User: The target is a Cyanovirin-N domain-containing protein from the Colletotrichum graminicola species complex.

Target sequence: MQISAITSIILGLVSVQVSASGFKKTCNTVELNGLTLSAECATGLGFNGGTSDLDLNKCFFALNGQVSCGAGGISGCKCSQTDVAAMSCTCPDNSGKQLTNNVDLDACLSNSDGQLSC

Starting minibinder: LKHQIKMVLKMIKQVQKMMKPVRNQIRMLRKNKNPSQMQKMKLKMLQKQRKMYRMEFKMLEAQLKMLLSQQ

Here is the predicted structure of the unmutated complex.
């Protein structure tokens, strides 16, 4: 019984991969306005899907001033775009000190049939 | 069926052509850090127009996907 439980945990860990990508390759006109990211992304049929807006609070969280992929929110952060798919975020840590994060948006965000998603 | 696909493709291309200037104007207006009240109202109008074109495009693309599945 314990061997089966341990095997399930190991298989779960092996099958859990942070895999987000592809929005940079199939999206253009990427702009960050506050914490809302906008891009024009190709649909599965190859058409321009129009502008898609994504609230980055749904895609990132801050823990002790450090930004990571995942839901939770970064509303306490001040972010600015540094490259097509990169941003710099300044976020408070637990003591109120402001820490700067360099965030690779392409690592966490994808294009789902013309829509930015995470 | 082939005629219907060609008509839907033509409609999609026309909607995309109409959307492009709207998207460009929105992008230009968003870059102005001190917009006048007139520019703020124009931005809201353009965003509504973009939403209408986006809805029309989505309906047409769904129709195209359905027609292609019938081939």
């Amino acid at each position: 019984m314990q061997i089966s439980a341990i095997t399930s945990i190991i298989l779960g860990l092996v099958s859990v991969q942070v895999s987000a990508s592809g929005f940079k390759k199939t999206c253009n006109t990427v702009e960050l306005n506050g914490l809302t990211l906008s891009a024009e992304c190709a649909t599965g049929l190859g058409f321009n899907g129009g502008t898609s807006d994504l609230d980055l609070n749904k895609c990132f969280f801050a823990l002790n001033g450090q930004v990571s992929c995942g839901a939770g929110g970064i509303s306490g952060c001040k972010c600015s775009q540094t490259d097509v798919a990169a941003m710099s975020c300044t976020c408070p840590d637990n003591s109120g000190k402001q820490l700067t994060n360099n965030v690779d948006l392409d690592a966490c965000l994808s294009n789902s049939d013309g829509q930015l998603s995470c | 069926l082939k005629h219907q696909i060609k008509m839907v493709l033509k409609m999609i291309k026309q909607v995309q052509k109409m959307m492009k200037p709207v998207r460009n104007q929105i992008r230009m207006l968003r870059k102005n850090k001190n917009p006048s009240q007139m520019q703020k109202m124009k931005l809201k109008m353009l965003q509504k127009q973009r939403k209408m074109y986006r809805m029309e495009f989505k309906m047409l693309e769904a129709q195209l996907k359905m027609l292609l599945s019938q081939q």

None of these binders has been made or tested; all structures and binding effects are predictions.

Is the mutant with V22P and R23A predicted to be the better binder?

Model: Yes, it is predicted better and becomes the working design. In binder helix 1, Arg23 gives up a salt bridge with target Glu40, and Ala23 only grazes target Thr51. Neither Val22 nor Pro22 makes a lasting contact. In helix 2, Arg50 and Lys58 gain salt bridges with target Asp53 and Asp113, which may outweigh the loss. Neither edit can be credited alone.

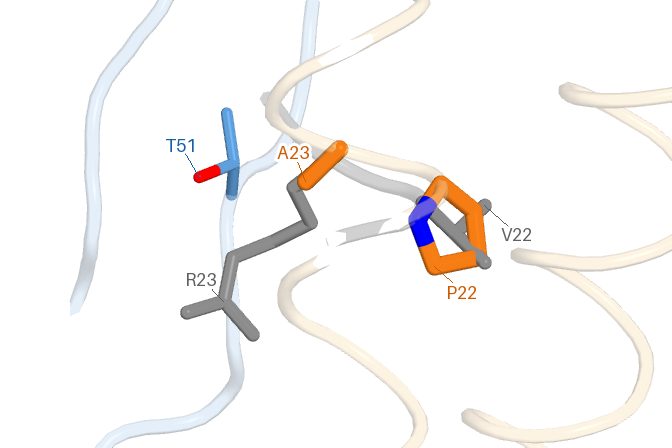
R23A and V22P near target Thr51, with the old binder overlaid on the new pose, old side chains gray, new ones orange and target residues blue. Only one of the repeated predictions is pictured each time, with dashes for its possible hydrogen bonds; a bond that most other predictions lack is treated as absent in the text.

User: Describe the change in predicted affinity from K42Q.

Model: Predicted affinity holds steady, so the edit is not kept. Neither lysine nor glutamine at this helix 2 position engages the target.

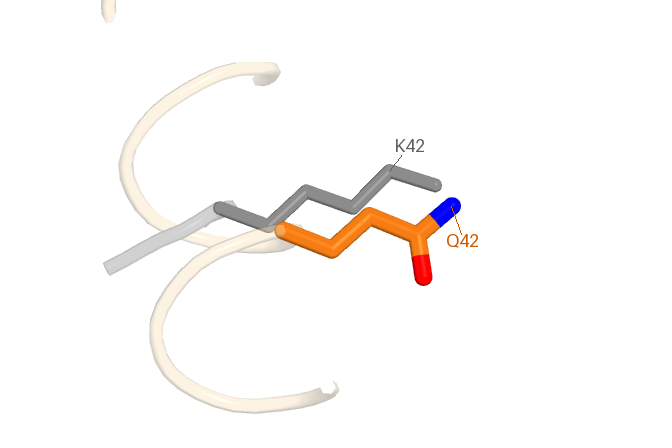
K42Q, with no target residue close enough to draw.

User: Relative to the working design, is the M41K mutant tighter or looser?

Model: Neither; predicted affinity is about the same, and Met41 stays. This helix 2 residue has no steady contact with the target, and the added charge finds no partner there.

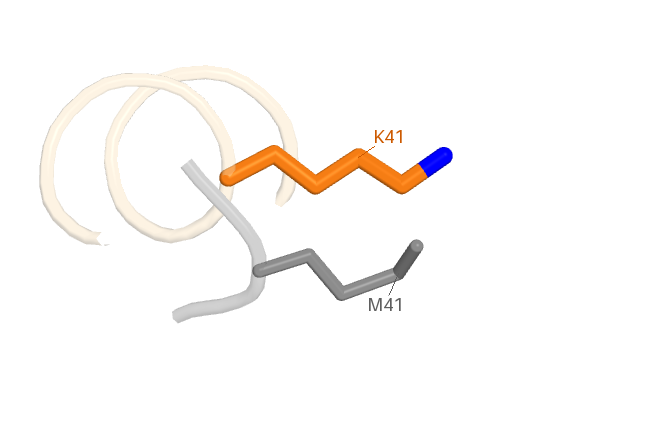
M41K, with no target residue within drawing range.

User: Judge the mutant with K58A and K65A: does binding drop, hold or climb?

Model: Predicted binding drops sharply, so both helix 2 lysines stay. Lys58 forms a salt bridge with target Asp113 and hydrogen-bonds to its backbone, while Lys65 only brushes target Leu45. The mutant cannot be placed reliably on the target. Losing the Lys58 bonds is a plausible cause, but the two edits are not separated.

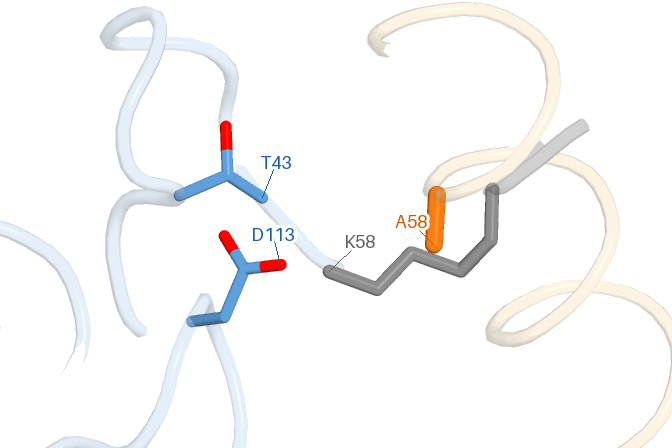
K58A overlaid on the earlier pose, with target Thr43 and Asp113.

User: Is the A23D mutant predicted to be the better binder?

Model: Yes, it is predicted better, and Asp23 joins the working design. Where alanine hardly reaches target Thr51, aspartate rests against it and hydrogen-bonds to both its side chain and its backbone. These bonds probably explain the gain, perhaps helped by binder Lys65 settling against target Leu45.

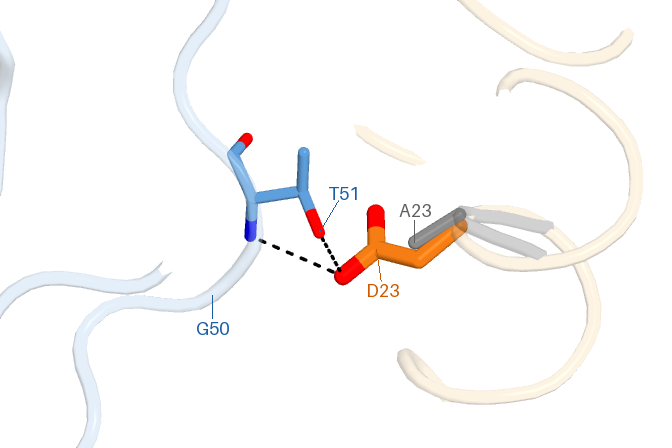
A23D with target Gly50 and Thr51, the old binder overlaid on the new pose.

User: How does predicted affinity change with K42Q on this background?

Model: Predicted affinity again holds steady, and Lys42 stays. Neither residue engages the target. Binder Arg27 gains a hydrogen bond to target Thr51 and binder Arg30 meets target Asp53, without evident benefit.

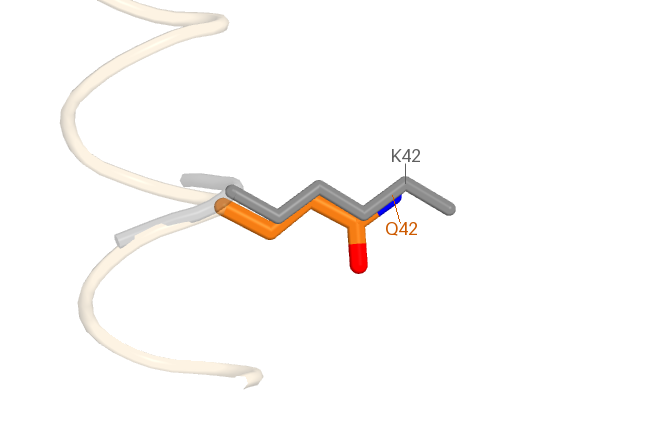
K42Q, with no target residue near enough to show.

User: Is the F57I mutant a tighter or a looser binder than the working design?

Model: Far looser, by prediction, so Phe57 stays. Its ring, on helix 2, lies against target Thr43 and Phe47, and with isoleucine no dependable binding arrangement emerges. A smaller, branched side chain probably cannot replace that broad aromatic surface, even though it is also hydrophobic.

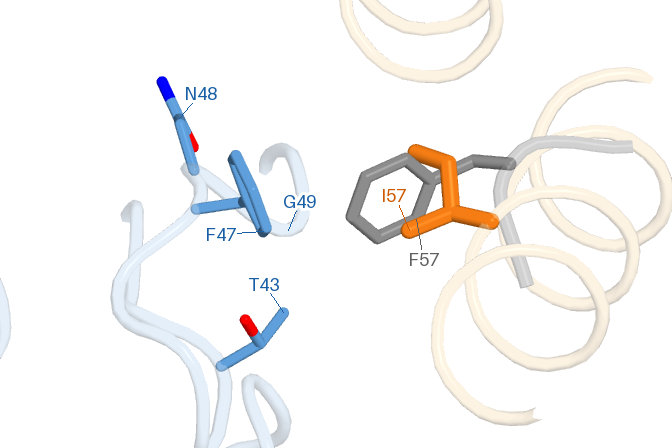
F57I with target Thr43, Phe47, Asn48 and Gly49.

User: Judge the K31F mutant: does binding drop, hold or climb?

Model: Predicted binding drops steeply, and the edit is discarded. Lys31, in helix 1, only skims target Glu31 and Asn33, and phenylalanine skims Asn33 alone. Losing a positive charge near a glutamate may matter, but such faint contacts do not explain so large a fall.

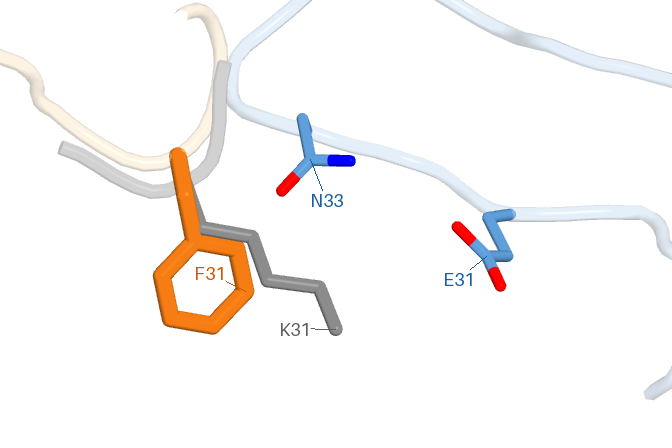
K31F with target Glu31 and Asn33.

User: Is the R54I mutant predicted to be the better binder?

Model: Yes, it is predicted better and becomes the working design. Arg54, in helix 2, hydrogen-bonds to the backbone of target Thr51, whereas Ile54 sits against target Gly50. Glycine leaves the strand's backbone exposed, which may suit a compact nonpolar neighbor. Binder Arg30 also gains contacts with target Asn33 and Ser38, and binder Arg50 with Thr51, although binder Asp23 loses its bond to the Thr51 backbone.

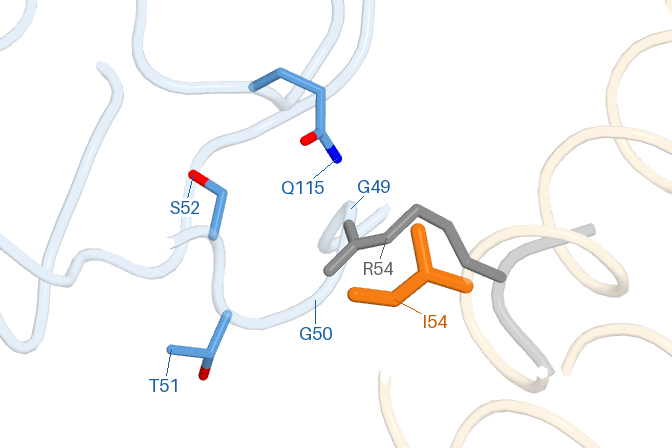
R54I with target Gly49, Gly50, Thr51, Ser52 and Gln115.

User: Describe the change in predicted affinity from Q37K with I54R.

Model: Predicted affinity falls a long way, and neither edit is kept. Position 37, in helix 2, has no steady target contact either way. Arg54 bonds to the backbone of target Gly49 and Thr51 and touches Gln115, but the packing against Gly50 goes, as does the salt bridge from binder Lys65 to target Asp113. The R54I result suggests the reversal is responsible, though Q37K may contribute. Extra hydrogen bonds do not guarantee a better design.

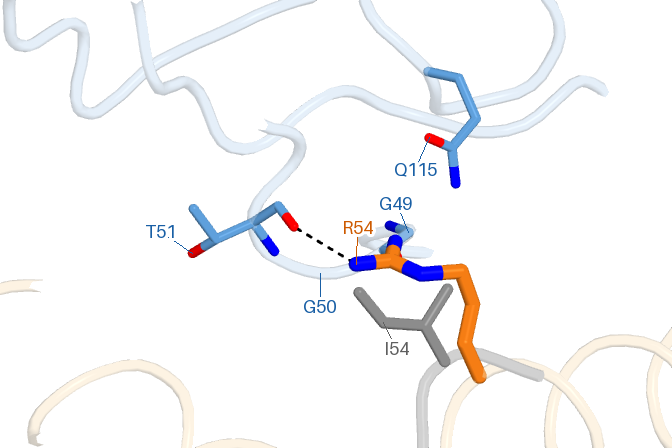
I54R with target Gly49, Gly50, Thr51 and Gln115.

User: Relative to the working design, is the L9K mutant tighter or looser?

Model: Neither; predicted affinity is comparable, and Leu9 stays. This helix 1 leucine touches target Phe47, while lysine makes no lasting contact. That part of the packing around Phe47 appears dispensable.

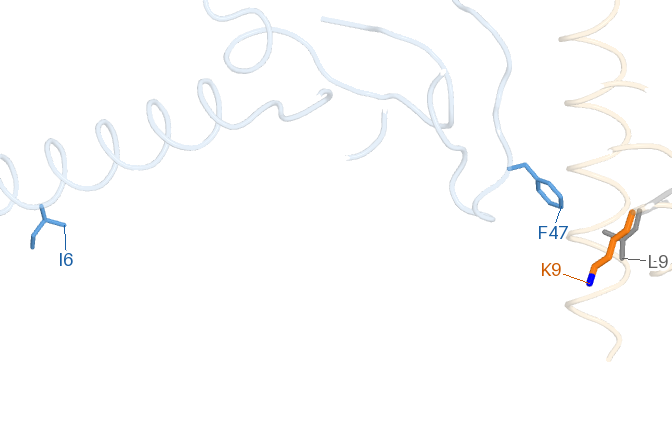
L9K with target Ile6 and Phe47.

User: Judge the D23R mutant: does binding drop, hold or climb?

Model: Predicted binding holds steady, so Asp23 stays. Aspartate bonds to target Thr51 but sits near the like charge of target Glu40. Arginine instead forms a salt bridge with Glu40, while binder Lys20 loses its own bridge to that residue. The gains and losses seem to cancel.

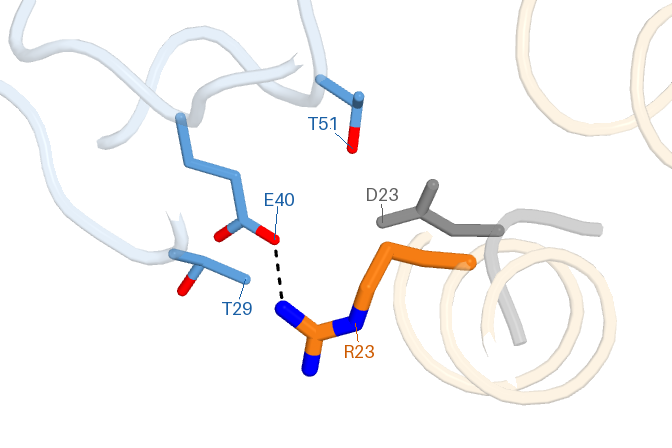
D23R with target Thr29, Glu40 and Thr51.

User: Is the R27S mutant predicted to be the better binder?

Model: No, it is predicted worse and is set aside. Arg27, in helix 1, forms salt bridges with target Glu31 and Glu40. Serine scarcely reaches Glu31, and the binder shifts on the target, suggesting that the long, charged side chain helps hold it in place.

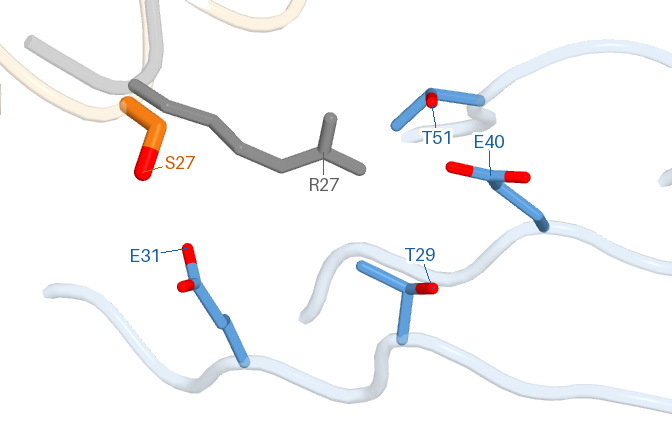
R27S with target Thr29, Glu31, Glu40 and Thr51.

User: How does predicted affinity change with D23N and E61N together?

Model: Predicted affinity falls greatly, and both edits are discarded. Asp23 bonds to target Thr51. Glu61, in helix 2, hydrogen-bonds to target Thr43 and lies against Thr43, Leu45 and Phe47. The edits remove negative charges near target Glu40 and Asp113, yet no reliable complex is predicted. The shorter Asn61 may fail to reach glutamate's partners, but either edit could be responsible.

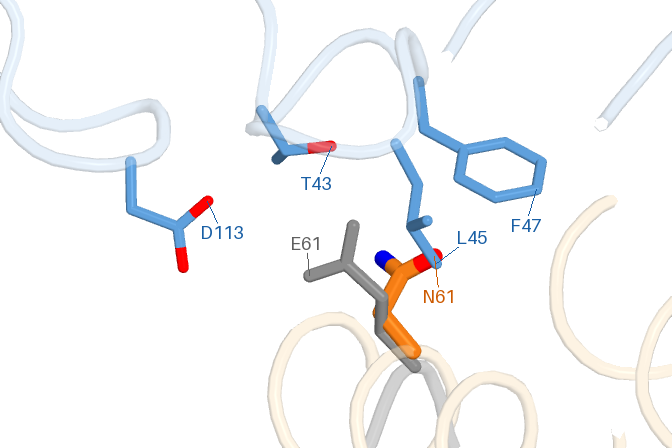
E61N overlaid on the earlier pose, with target Thr43, Leu45, Phe47 and Asp113.

User: Is the mutant with I12Y and E61H tighter or looser than the working design?

Model: It is predicted to be much looser, and neither edit is kept. Ile12, in helix 1, and Glu61 both touch target Phe47, and the mutant has no trustworthy placement. Two rings might crowd this patch, or histidine might miss the bond to target Thr43; their effects cannot be told apart.

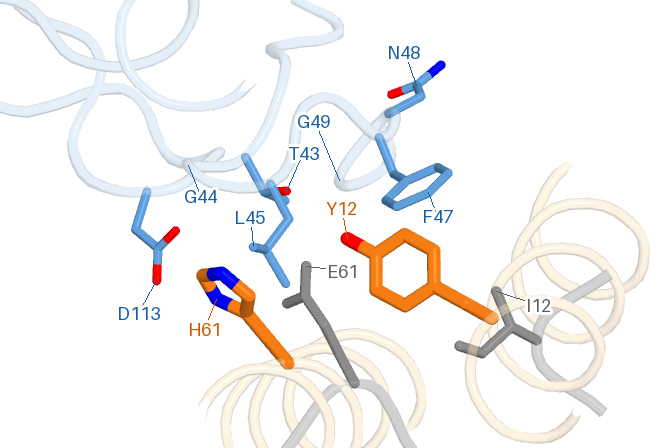
E61H and I12Y with target residues including Thr43, Leu45, Phe47 and Asp113.

User: Judge the E61K mutant: does binding drop, hold or climb?

Model: Predicted binding drops heavily, so Glu61 stays. Lysine could in principle pair with nearby target Asp113, but the mutant finds no convincing position on the target. This single edit suggests that glutamate's bond to target Thr43 and its fit against the loop matter more than the charge repulsion.

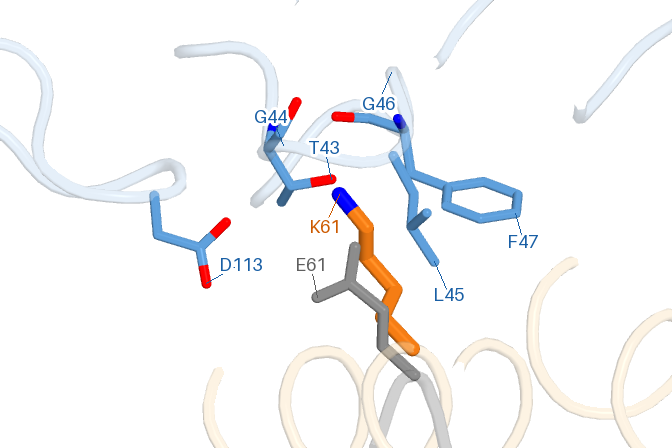
E61K overlaid on the earlier pose, with target residues including Thr43, Leu45, Phe47 and Asp113.

User: Is the R27Q mutant predicted to be the better binder?

Model: No, it is predicted far worse, and Arg27 stays. Glutamine loses the salt bridges to target Glu31 and Glu40 and only grazes Glu31 and Thr51. Both neutral replacements fare poorly, which points to a need for positive charge, though the contacts do not explain why glutamine costs more than serine.

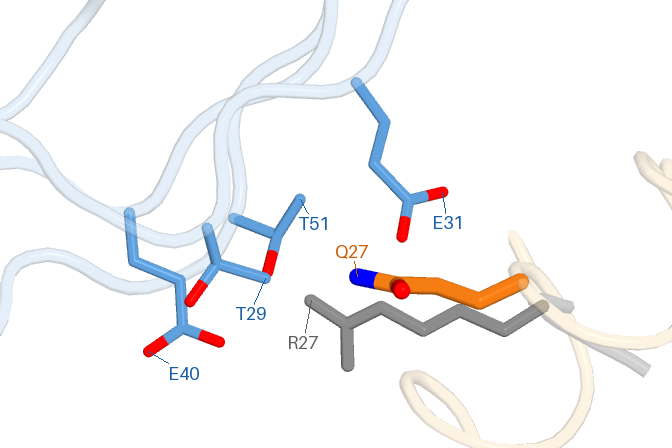
R27Q with target Thr29, Glu31, Glu40 and Thr51.

User: Which design is best overall, and what does this target want from a binder?

Model: The best carries V22P, R23D and R54I relative to the start. It is predicted to bind far better than the starting design, with a confidently modelled interface.

Final sequence: LKHQIKMVLKMIKQVQKMMKPPDNQIRMLRKNKNPSQMQKMKLKMLQKQRKMYIMEFKMLEAQLKMLLSQQ

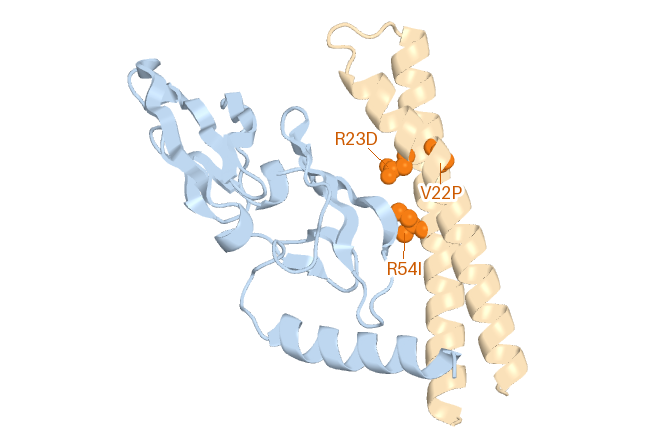
The whole final complex, with the target pale blue, the binder pale orange and side chains that differ from the start as orange spheres.

Against the target loop bearing Thr43, Leu45 and Phe47, the predictions favor an aromatic ring at binder position 57 and a hydrogen-bonding glutamate at 61. Binder Ile12 and Leu64 add packing there, though neither is changed alone. Over the target's strands, they favor nonpolar isoleucine at 54 against Gly50, and a residue at 23 that finds a polar partner, either aspartate for Thr51 or arginine for Glu40.

They also favor positive side chains facing the target's acids, most clearly binder Arg27 at Glu31 and Glu40, and probably the binder's Lys58 and Lys65 pair at Asp113. Binder positions 9, 41 and 42 tolerate the edits tried. The predictions argue against neutralizing Arg27, removing both of those lysines, putting phenylalanine at 31, trading Phe57 for isoleucine, or replacing Glu61 merely because it lies near a like charge.